Substitutions in a minibinder against MraZ

The target is the transcriptional regulator MraZ from Alphaproteobacteria.

Target sequence: MALFLSTFLNKIDKKGRVSVPATFRSALSNQHFQGIVLYPSLKHPSIEGSGMDRFEKIADGIDDLNPFSEVHDDFTKAIFGQAYQLQFDRDGRIIIPDSLLLHANIKEQMVFVGQGRTFQIWEPLKLKELEIDVLKRVRDKHTSLKIKISDFKDE

Starting binder: SNEELAALLRGILRRLFGDEFADIDDELFASFISSMPEDVREVLARQLNGEFPDESGEGFSPEQAEALREIMSLRFARQFLEFLIARQ

Predicted complex (target, then binder):
């Protein structure tokens, strides 16, 4: 099973190329397509990424939705119409299309975030904003559990 | 090392939340840290110390390195809080 783990910061070089993390490339070593599939996130200013085999499973999942629904049409256009197959060069680098860079607000540097069977690419400040928001929600949940226990004691 | 990660996590929690988590037992930190694979722990410890695996060969400015260290610190703290919630 191909797994994308850990977090890596990489920069676009002078020729517009960016290195894909070596561990991500190793996770794909057994698939025929030596590259990644990238498409814009539907929910965030980020890029979703996977291998070809996993992208085909994502596509199968979309096809299993009601094929006559507007939801199915919207996902099909948003993902298939904007997805790019990007082959690694000899040095393990890719050129990310400008449409994806613009969607994610990436100018120079990006963070590759492993998500298990997929990964994400973020602009560093946008990722930091997300992590701050998630941390606040998790802390509030933990505090809520403590307050619930304290309510029994304070009565 | 597990002791190093525990010390880093305590420092992160103090910086983010003051003394809110000061009473957490050392055994609880050790349990959380032991739940991670050893290779993940080694990479994380380096990143939290500002040492980054630069696979691109391009290098990082001090500002870029600090930004990533901050992101990793926030993620480590979040993962610990999630661990605490799961044990409730």
């Amino acid at each position: 099973m191909a797994l994308f783990l850990s977090t890596f910061l990489n920069k676009i070089d002078k020729k517009g190329r960016v290195s894909v993390p070596a561990t991500f490339r190793s996770a794909l070593s057994n698939q025929h397509f030596q590259g990644i599939v990238l498409y814009p996130s539907l929910k965030h200013p980020s890029i979703e990424g996977s291998g070809m085999d996993r992208f085909e499973k994502i596509a199968d999942g979309i096809d299993d939705l009601n094929p006559f629904s507007e939801v199915h049409d919207d996902f099909t256009k948003a993902i298939f119409g904007q997805a790019y197959q990007l082959q690694f060069d000899r040095d393990g680098r890719i050129i990310i299309p400008d449409s994806l860079l613009l969607h994610a607000n990436i100018k120079e540097q990006m963070v590759f975030v492993g998500q298990g069977r997929t990964f994400q690419i973020w602009e560093p400040l946008k990722l930091k904003e997300l992590e701050i928001d998630v941390l606040k929600r998790v802390r509030d949940k933990h505090t809520s559990l403590k307050i619930k226990i304290s309510d029994f004691k304070d009565e | 090392s597990n002791e190093e990660l525990a010390a880093l996590l305590r420092g992160i929690l103090r910086r983010l939340f003051g003394d809110e988590f000061a009473d957490i037992d050392d055994e609880l930190f050790a349990s959380f840290i032991s739940s991670m694979p050893e290779d993940v722990r080694e990479v994380l410890a380096r990143q939290l110390n500002g040492e980054f695996p630069d696979e691109s060969g391009e290098g990082f400015s001090p500002e870029q390195a600090e930004a990533l260290r901050e992101i990793m610190s926030l993620r480590f703290a979040r993962q610990f809080l999630e661990f605490l919630i799961a044990r409730q």

Every verdict on binding here, like every structure, comes from prediction rather than measurement.

Problem: Is the prediction a gain, a loss or no change from the binder substitution F60H?

Solution: No change. Histidine rests against target Leu9 just as the loop residue Phe60 does, so either ring seems adequate. The starting design remains the running best.

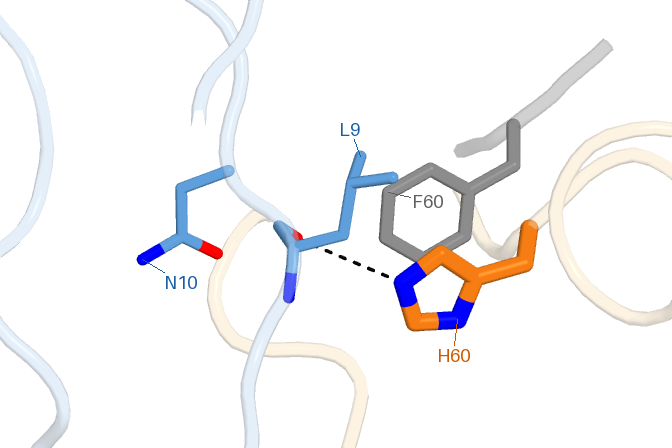
F60H beside target Leu9 and Asn10, with the old side chain gray, the new one orange and target residues blue. In every panel, a dashed line is a polar contact in that particular model; the text counts only contacts that most of the models share.

Problem: How would predicted binding shift if the binder took on R75V?

Solution: It would probably not shift. Arg75, in the binder's fourth helix, forms a salt bridge with target Glu131. Valine still touches that residue without the charge pairing, which suggests this bridge is dispensable.

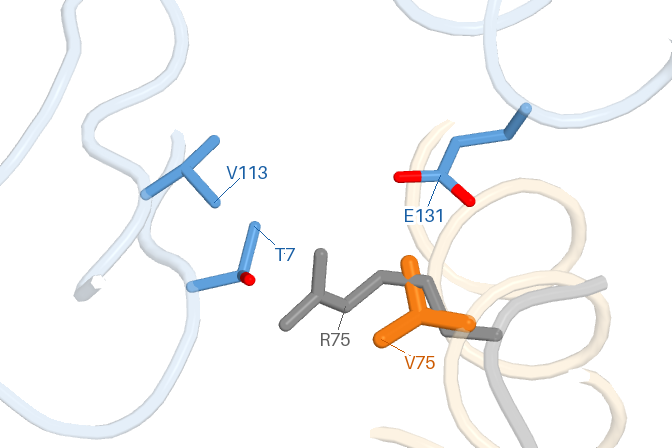
R75V with target Thr7, Val113 and Glu131.

Problem: Are I71Q, L84V and I85L together predicted to strengthen binding?

Solution: No, modelled binding gets far weaker. In the running best's fourth helix, Ile71 meets target Leu127 and Lys128, Leu84 meets target His142, and Ile85 lies against target Val138, Lys141, His142 and Leu145. The mutant cannot be placed reliably on the target. Disturbed hydrophobic packing is plausible, but no single substitution can be blamed.

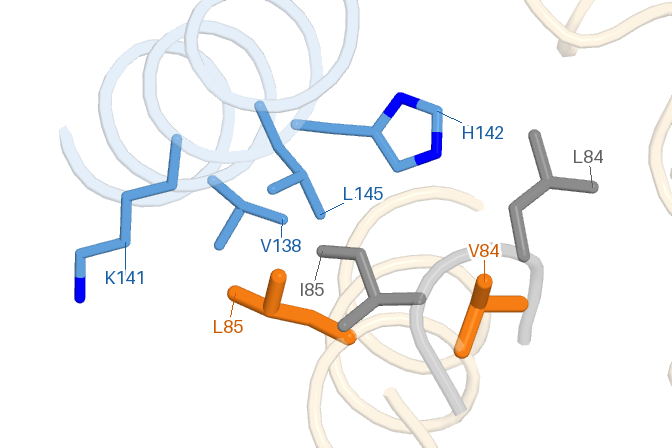
I85L and L84V with target Val138, Lys141, His142 and Leu145.

Problem: Is the E55K mutant expected to be affinity-enhancing, affinity-reducing or neutral?

Solution: Neutral. Glu55, in a binder loop, touches target Pro21 and hydrogen-bonds to the backbone of target Ala22. Lysine makes no lasting contact, so those interactions appear to contribute little.

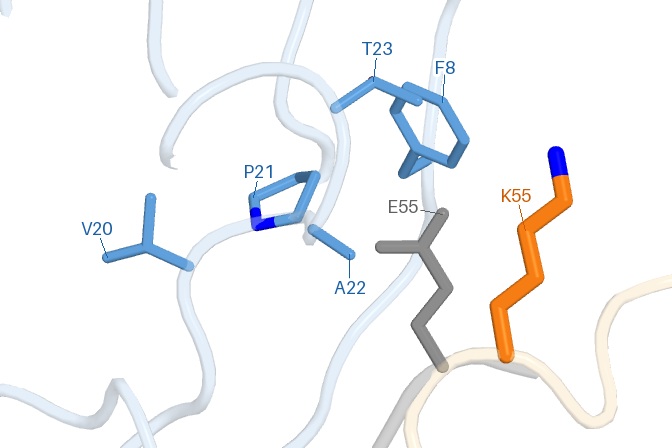
E55K with target Phe8, Val20, Pro21, Ala22 and Thr23.

Problem: Suppose I71F were introduced into the binder. What would happen to its predicted binding?

Solution: It would weaken. Phenylalanine keeps isoleucine's contact with target Leu127 but trades target Lys128 for Glu131. Binder Arg75 loses its salt bridge, while binder Arg78 gains packing against target Glu131 and Leu135. Since R75V removes the same bridge harmlessly, a poor fit of the bulky ring is the likelier cause.

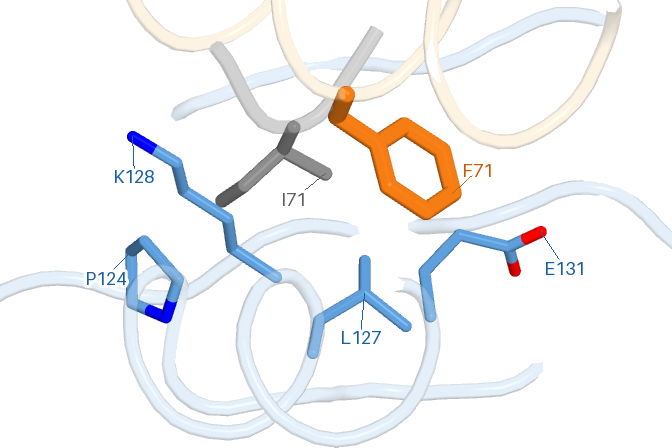
I71F with target Pro124, Leu127, Lys128 and Glu131.

Problem: Which label fits the computed binding of the F17L, F60Y, L74E mutant: gain, loss or neutral?

Solution: Loss, and a large one. Beforehand, Phe17 in the binder's first helix lies against target Leu135 and Arg139, Phe60 against target Leu9, and Leu74 in the fourth helix against target Glu131 and Ile132. Afterwards, no trustworthy bound arrangement emerges. Binder Glu74 might repel target Glu131, though its effect is not isolated.

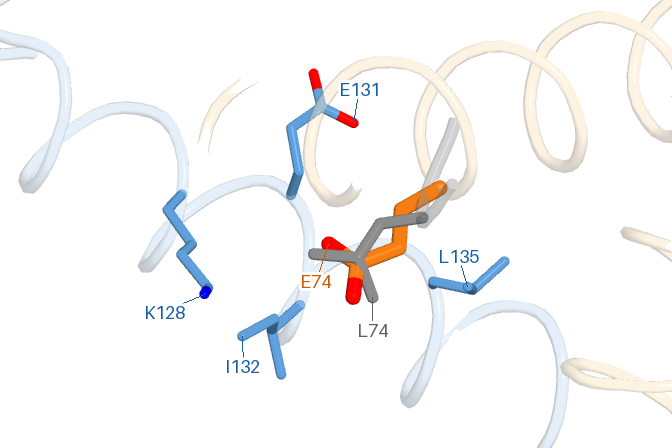
L74E with target Lys128, Glu131, Ile132 and Leu135.

Problem: Gain, loss or no change in modelled binding from I71L, R78K and L81F?

Solution: Loss. In the binder's fourth helix, Leu71 keeps isoleucine's partners, and Lys78 preserves the salt bridge to target Glu131 while trading target Val138 for Leu135. Phe81 adds target Leu135 and His142 to leucine's Val138 and Arg139. Elsewhere, binder Phe60 reaches target Lys11, but binder Pro53 and Ile85 leave target Phe8 and Leu145, respectively. These mixed changes do not clearly explain the loss.

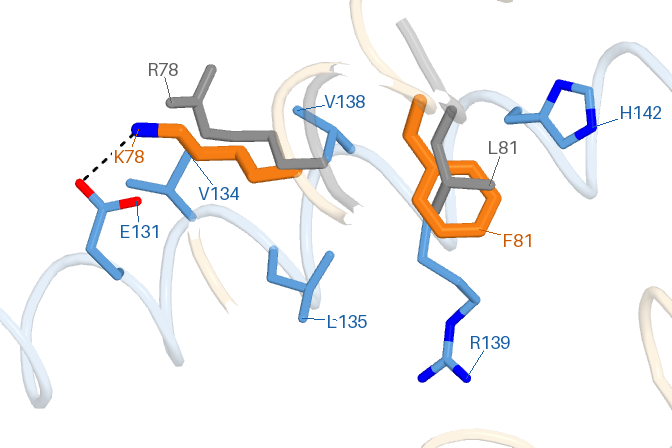
R78K and L81F with target Glu131, Val134, Leu135, Val138, Arg139 and His142.

Problem: How would predicted binding shift if the binder took on L68F?

Solution: It would strengthen greatly. Leu68, in the binder's fourth helix, touches only target Leu9, whereas phenylalanine spreads over target Thr7, Phe8, Leu9 and Val111. The broad ring probably covers this largely nonpolar strand surface more fully. Binder Phe60 also gains target Asn10 and Lys11, while binder Pro53 leaves target Phe8. This mutant becomes the running best.

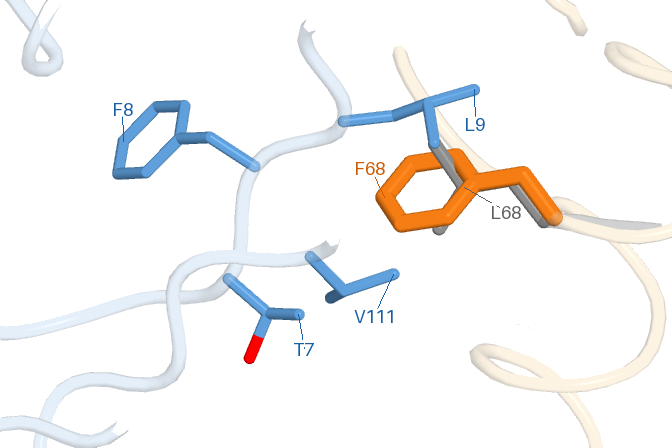
L68F with target Thr7, Phe8, Leu9 and Val111.

Problem: Do D39E, Q64E and L81I strengthen computed binding?

Solution: Yes, they do. In the binder's fourth helix, Glu64 stays against target Gln109, hydrogen-bonds to it and gains a salt bridge to target Lys11, despite the like charge of target Glu108 nearby. Binder Ile81 adds target His142 to leucine's contacts, and binder Gln88 reaches target Ile149. Position 39, in the third helix, has no stable contact in either form. The bridge and extra packing may both help, but the credit cannot be divided. All three substitutions join L68F in the running best.

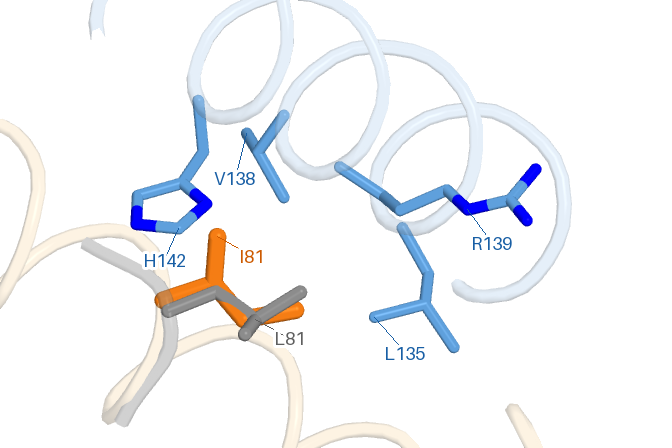
L81I with target Leu135, Val138, Arg139 and His142.

Problem: Is E58P predicted to be affinity-enhancing, affinity-reducing or neutral?

Solution: Neutral. This binder loop position switches from target Asp13 to Lys11. Binder Phe52, Ser56 and Gln88 lose touch with target Leu9, Lys11 and Ile149, respectively, suggesting those contacts are minor.

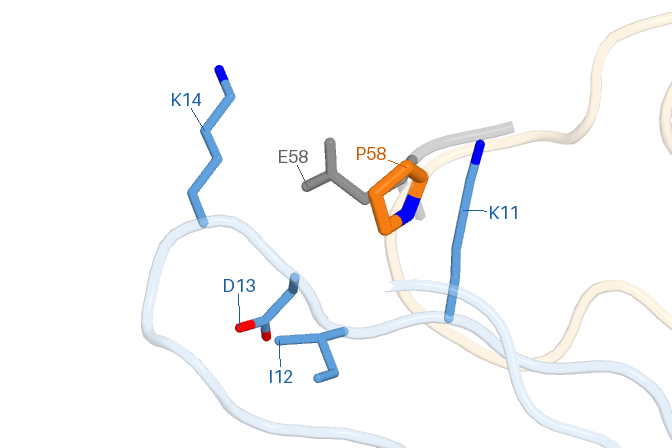
E58P with target Lys11, Ile12, Asp13 and Lys14.

Problem: Suppose the binder carried P53E, F60H and E66A. What would happen to modelled binding?

Solution: Probably little change at all. In the binder's loop, Pro53 only grazes target Leu9, and glutamate finds no regular partner. His60 keeps target Leu9 and Lys11 but drops Asn10, while position 66 in the fourth helix stays unengaged. Binder Ser56 exchanges contact with target Lys11 for a backbone hydrogen bond to target Arg93. These small changes may offset one another.

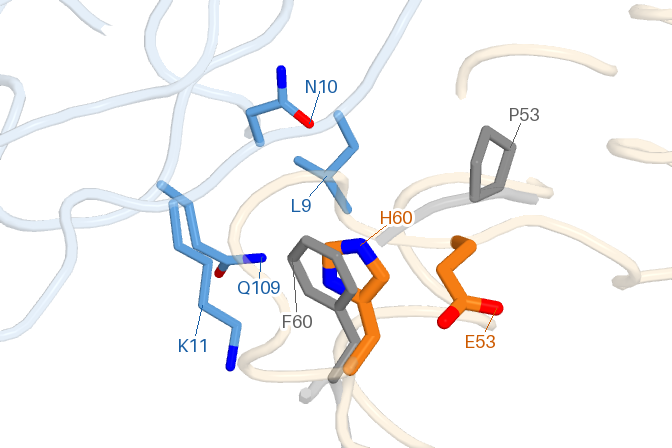
F60H and P53E with target Leu9, Asn10, Lys11 and Gln109.

Problem: Should F17L be labelled gain, loss or neutral for predicted binding?

Solution: Loss. Binder Phe17 lies against target Leu135 and Arg139. Leucine retains the former but makes only a backbone hydrogen bond to the latter. Binder Glu20 also loses its salt bridge to target Arg139 and its hydrogen bond to target Thr143, although binder Ala77 gains target Leu135. The aromatic face may hold the arginine where Glu20 can pair with it.

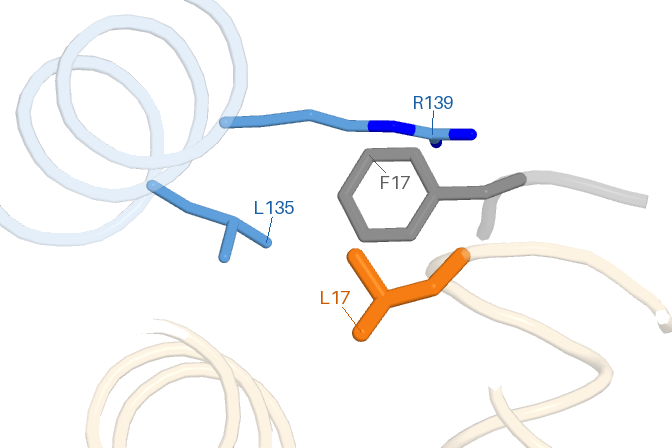
F17L with target Leu135 and Arg139.

Problem: Gain, loss or no change in expected binding from D23A, F60M and L74Y?

Solution: Loss. Alanine removes the salt bridge between the binder's loop residue Asp23 and target Lys146. Binder Met60 keeps phenylalanine's partners, while Tyr74 retains target Ile132 and swaps target Glu131 for Lys128 and Leu135. The missing bridge or the bulkier tyrosine could be responsible, but neither is tested alone.

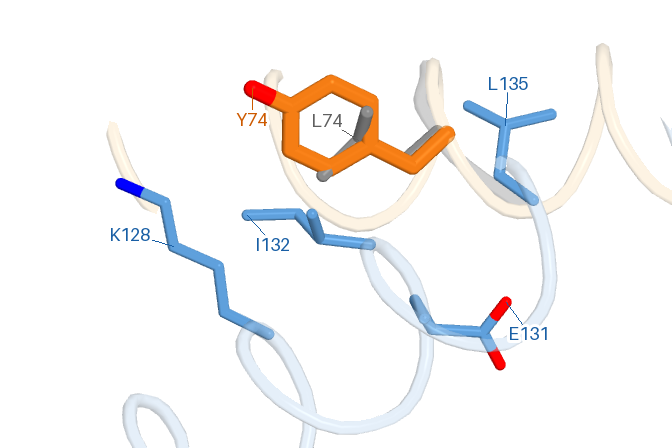
L74Y with target Lys128, Glu131, Ile132 and Leu135.

Problem: How would computed binding shift if the binder took on G59E?

Solution: It would probably not shift. This binder loop position keeps its backbone hydrogen bond to target Lys11, which apparently does not require glycine. The contacts of binder Phe52 and Ser56 again disappear without evident cost.

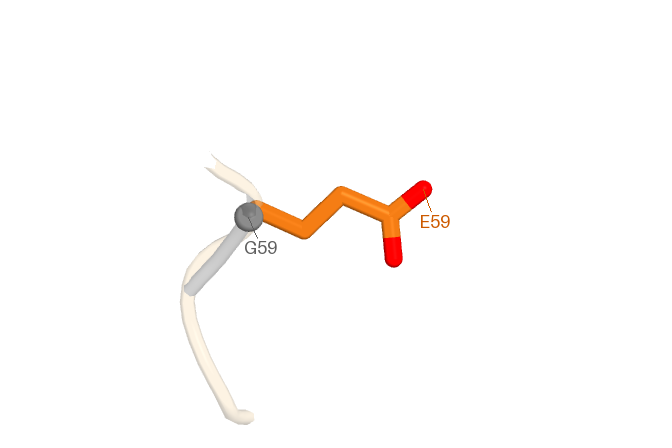
G59E, with no target residue near enough to be drawn.

Problem: Does D25P strengthen predicted binding?

Solution: No, it stays about the same. Neither aspartate nor proline at this binder loop position consistently touches the target, which probably explains the tolerance. The running best is unchanged.

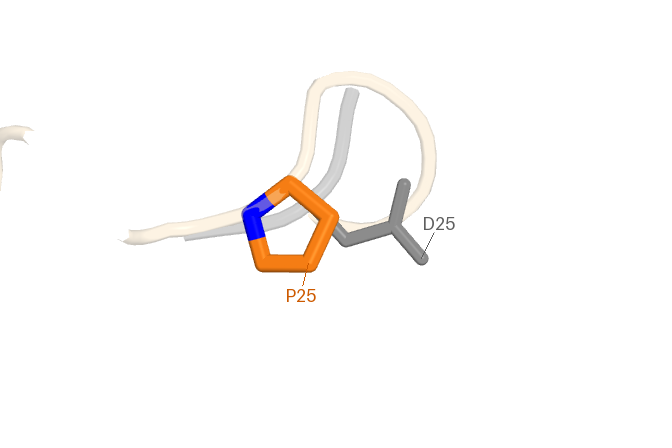
D25P, with no target residue close enough to appear.

The best design overall carries D39E, Q64E, L68F and L81I. Its interface is modelled with confidence, and it is predicted to bind far better than the starting binder.

Final binder: SNEELAALLRGILRRLFGDEFADIDDELFASFISSMPEEVREVLARQLNGEFPDESGEGFSPEEAEAFREIMSLRFARQFIEFLIARQ

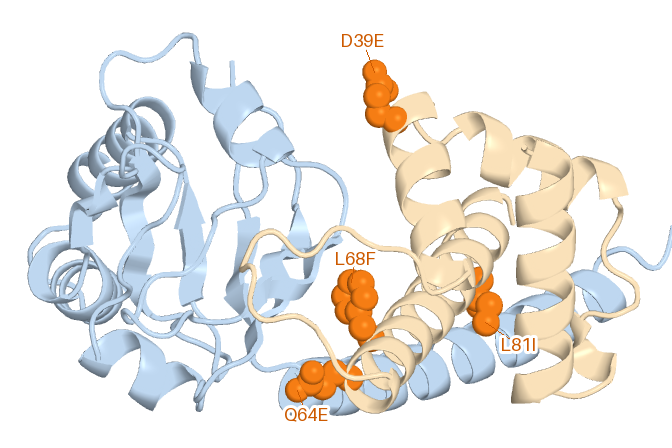
The whole final complex, with the target pale blue, the binder pale orange and the side chains changed by D39E, Q64E, L68F and L81I as orange spheres.

Against MraZ, the predictions most clearly favor phenylalanine at binder position 68, covering the target strands around Leu9 and Val111, and at position 17, against target Leu135 and Arg139. They also favor binder Glu64 near target Lys11 and Ile81 near target His142, though only as part of a combined change.

Along the binder's fourth helix, they favor keeping the aliphatic Ile71, Leu74, Leu84 and Ile85. Phenylalanine at 71 is best avoided. Glutamine at 71, glutamate or tyrosine at 74, removal of Asp23 and the I71L, R78K, L81F set are suspect, with evidence only from combined mutants. The binder's Arg75 and loop positions 25, 53, 55, 58, 59 and 60 each accept at least one substitution with little predicted effect.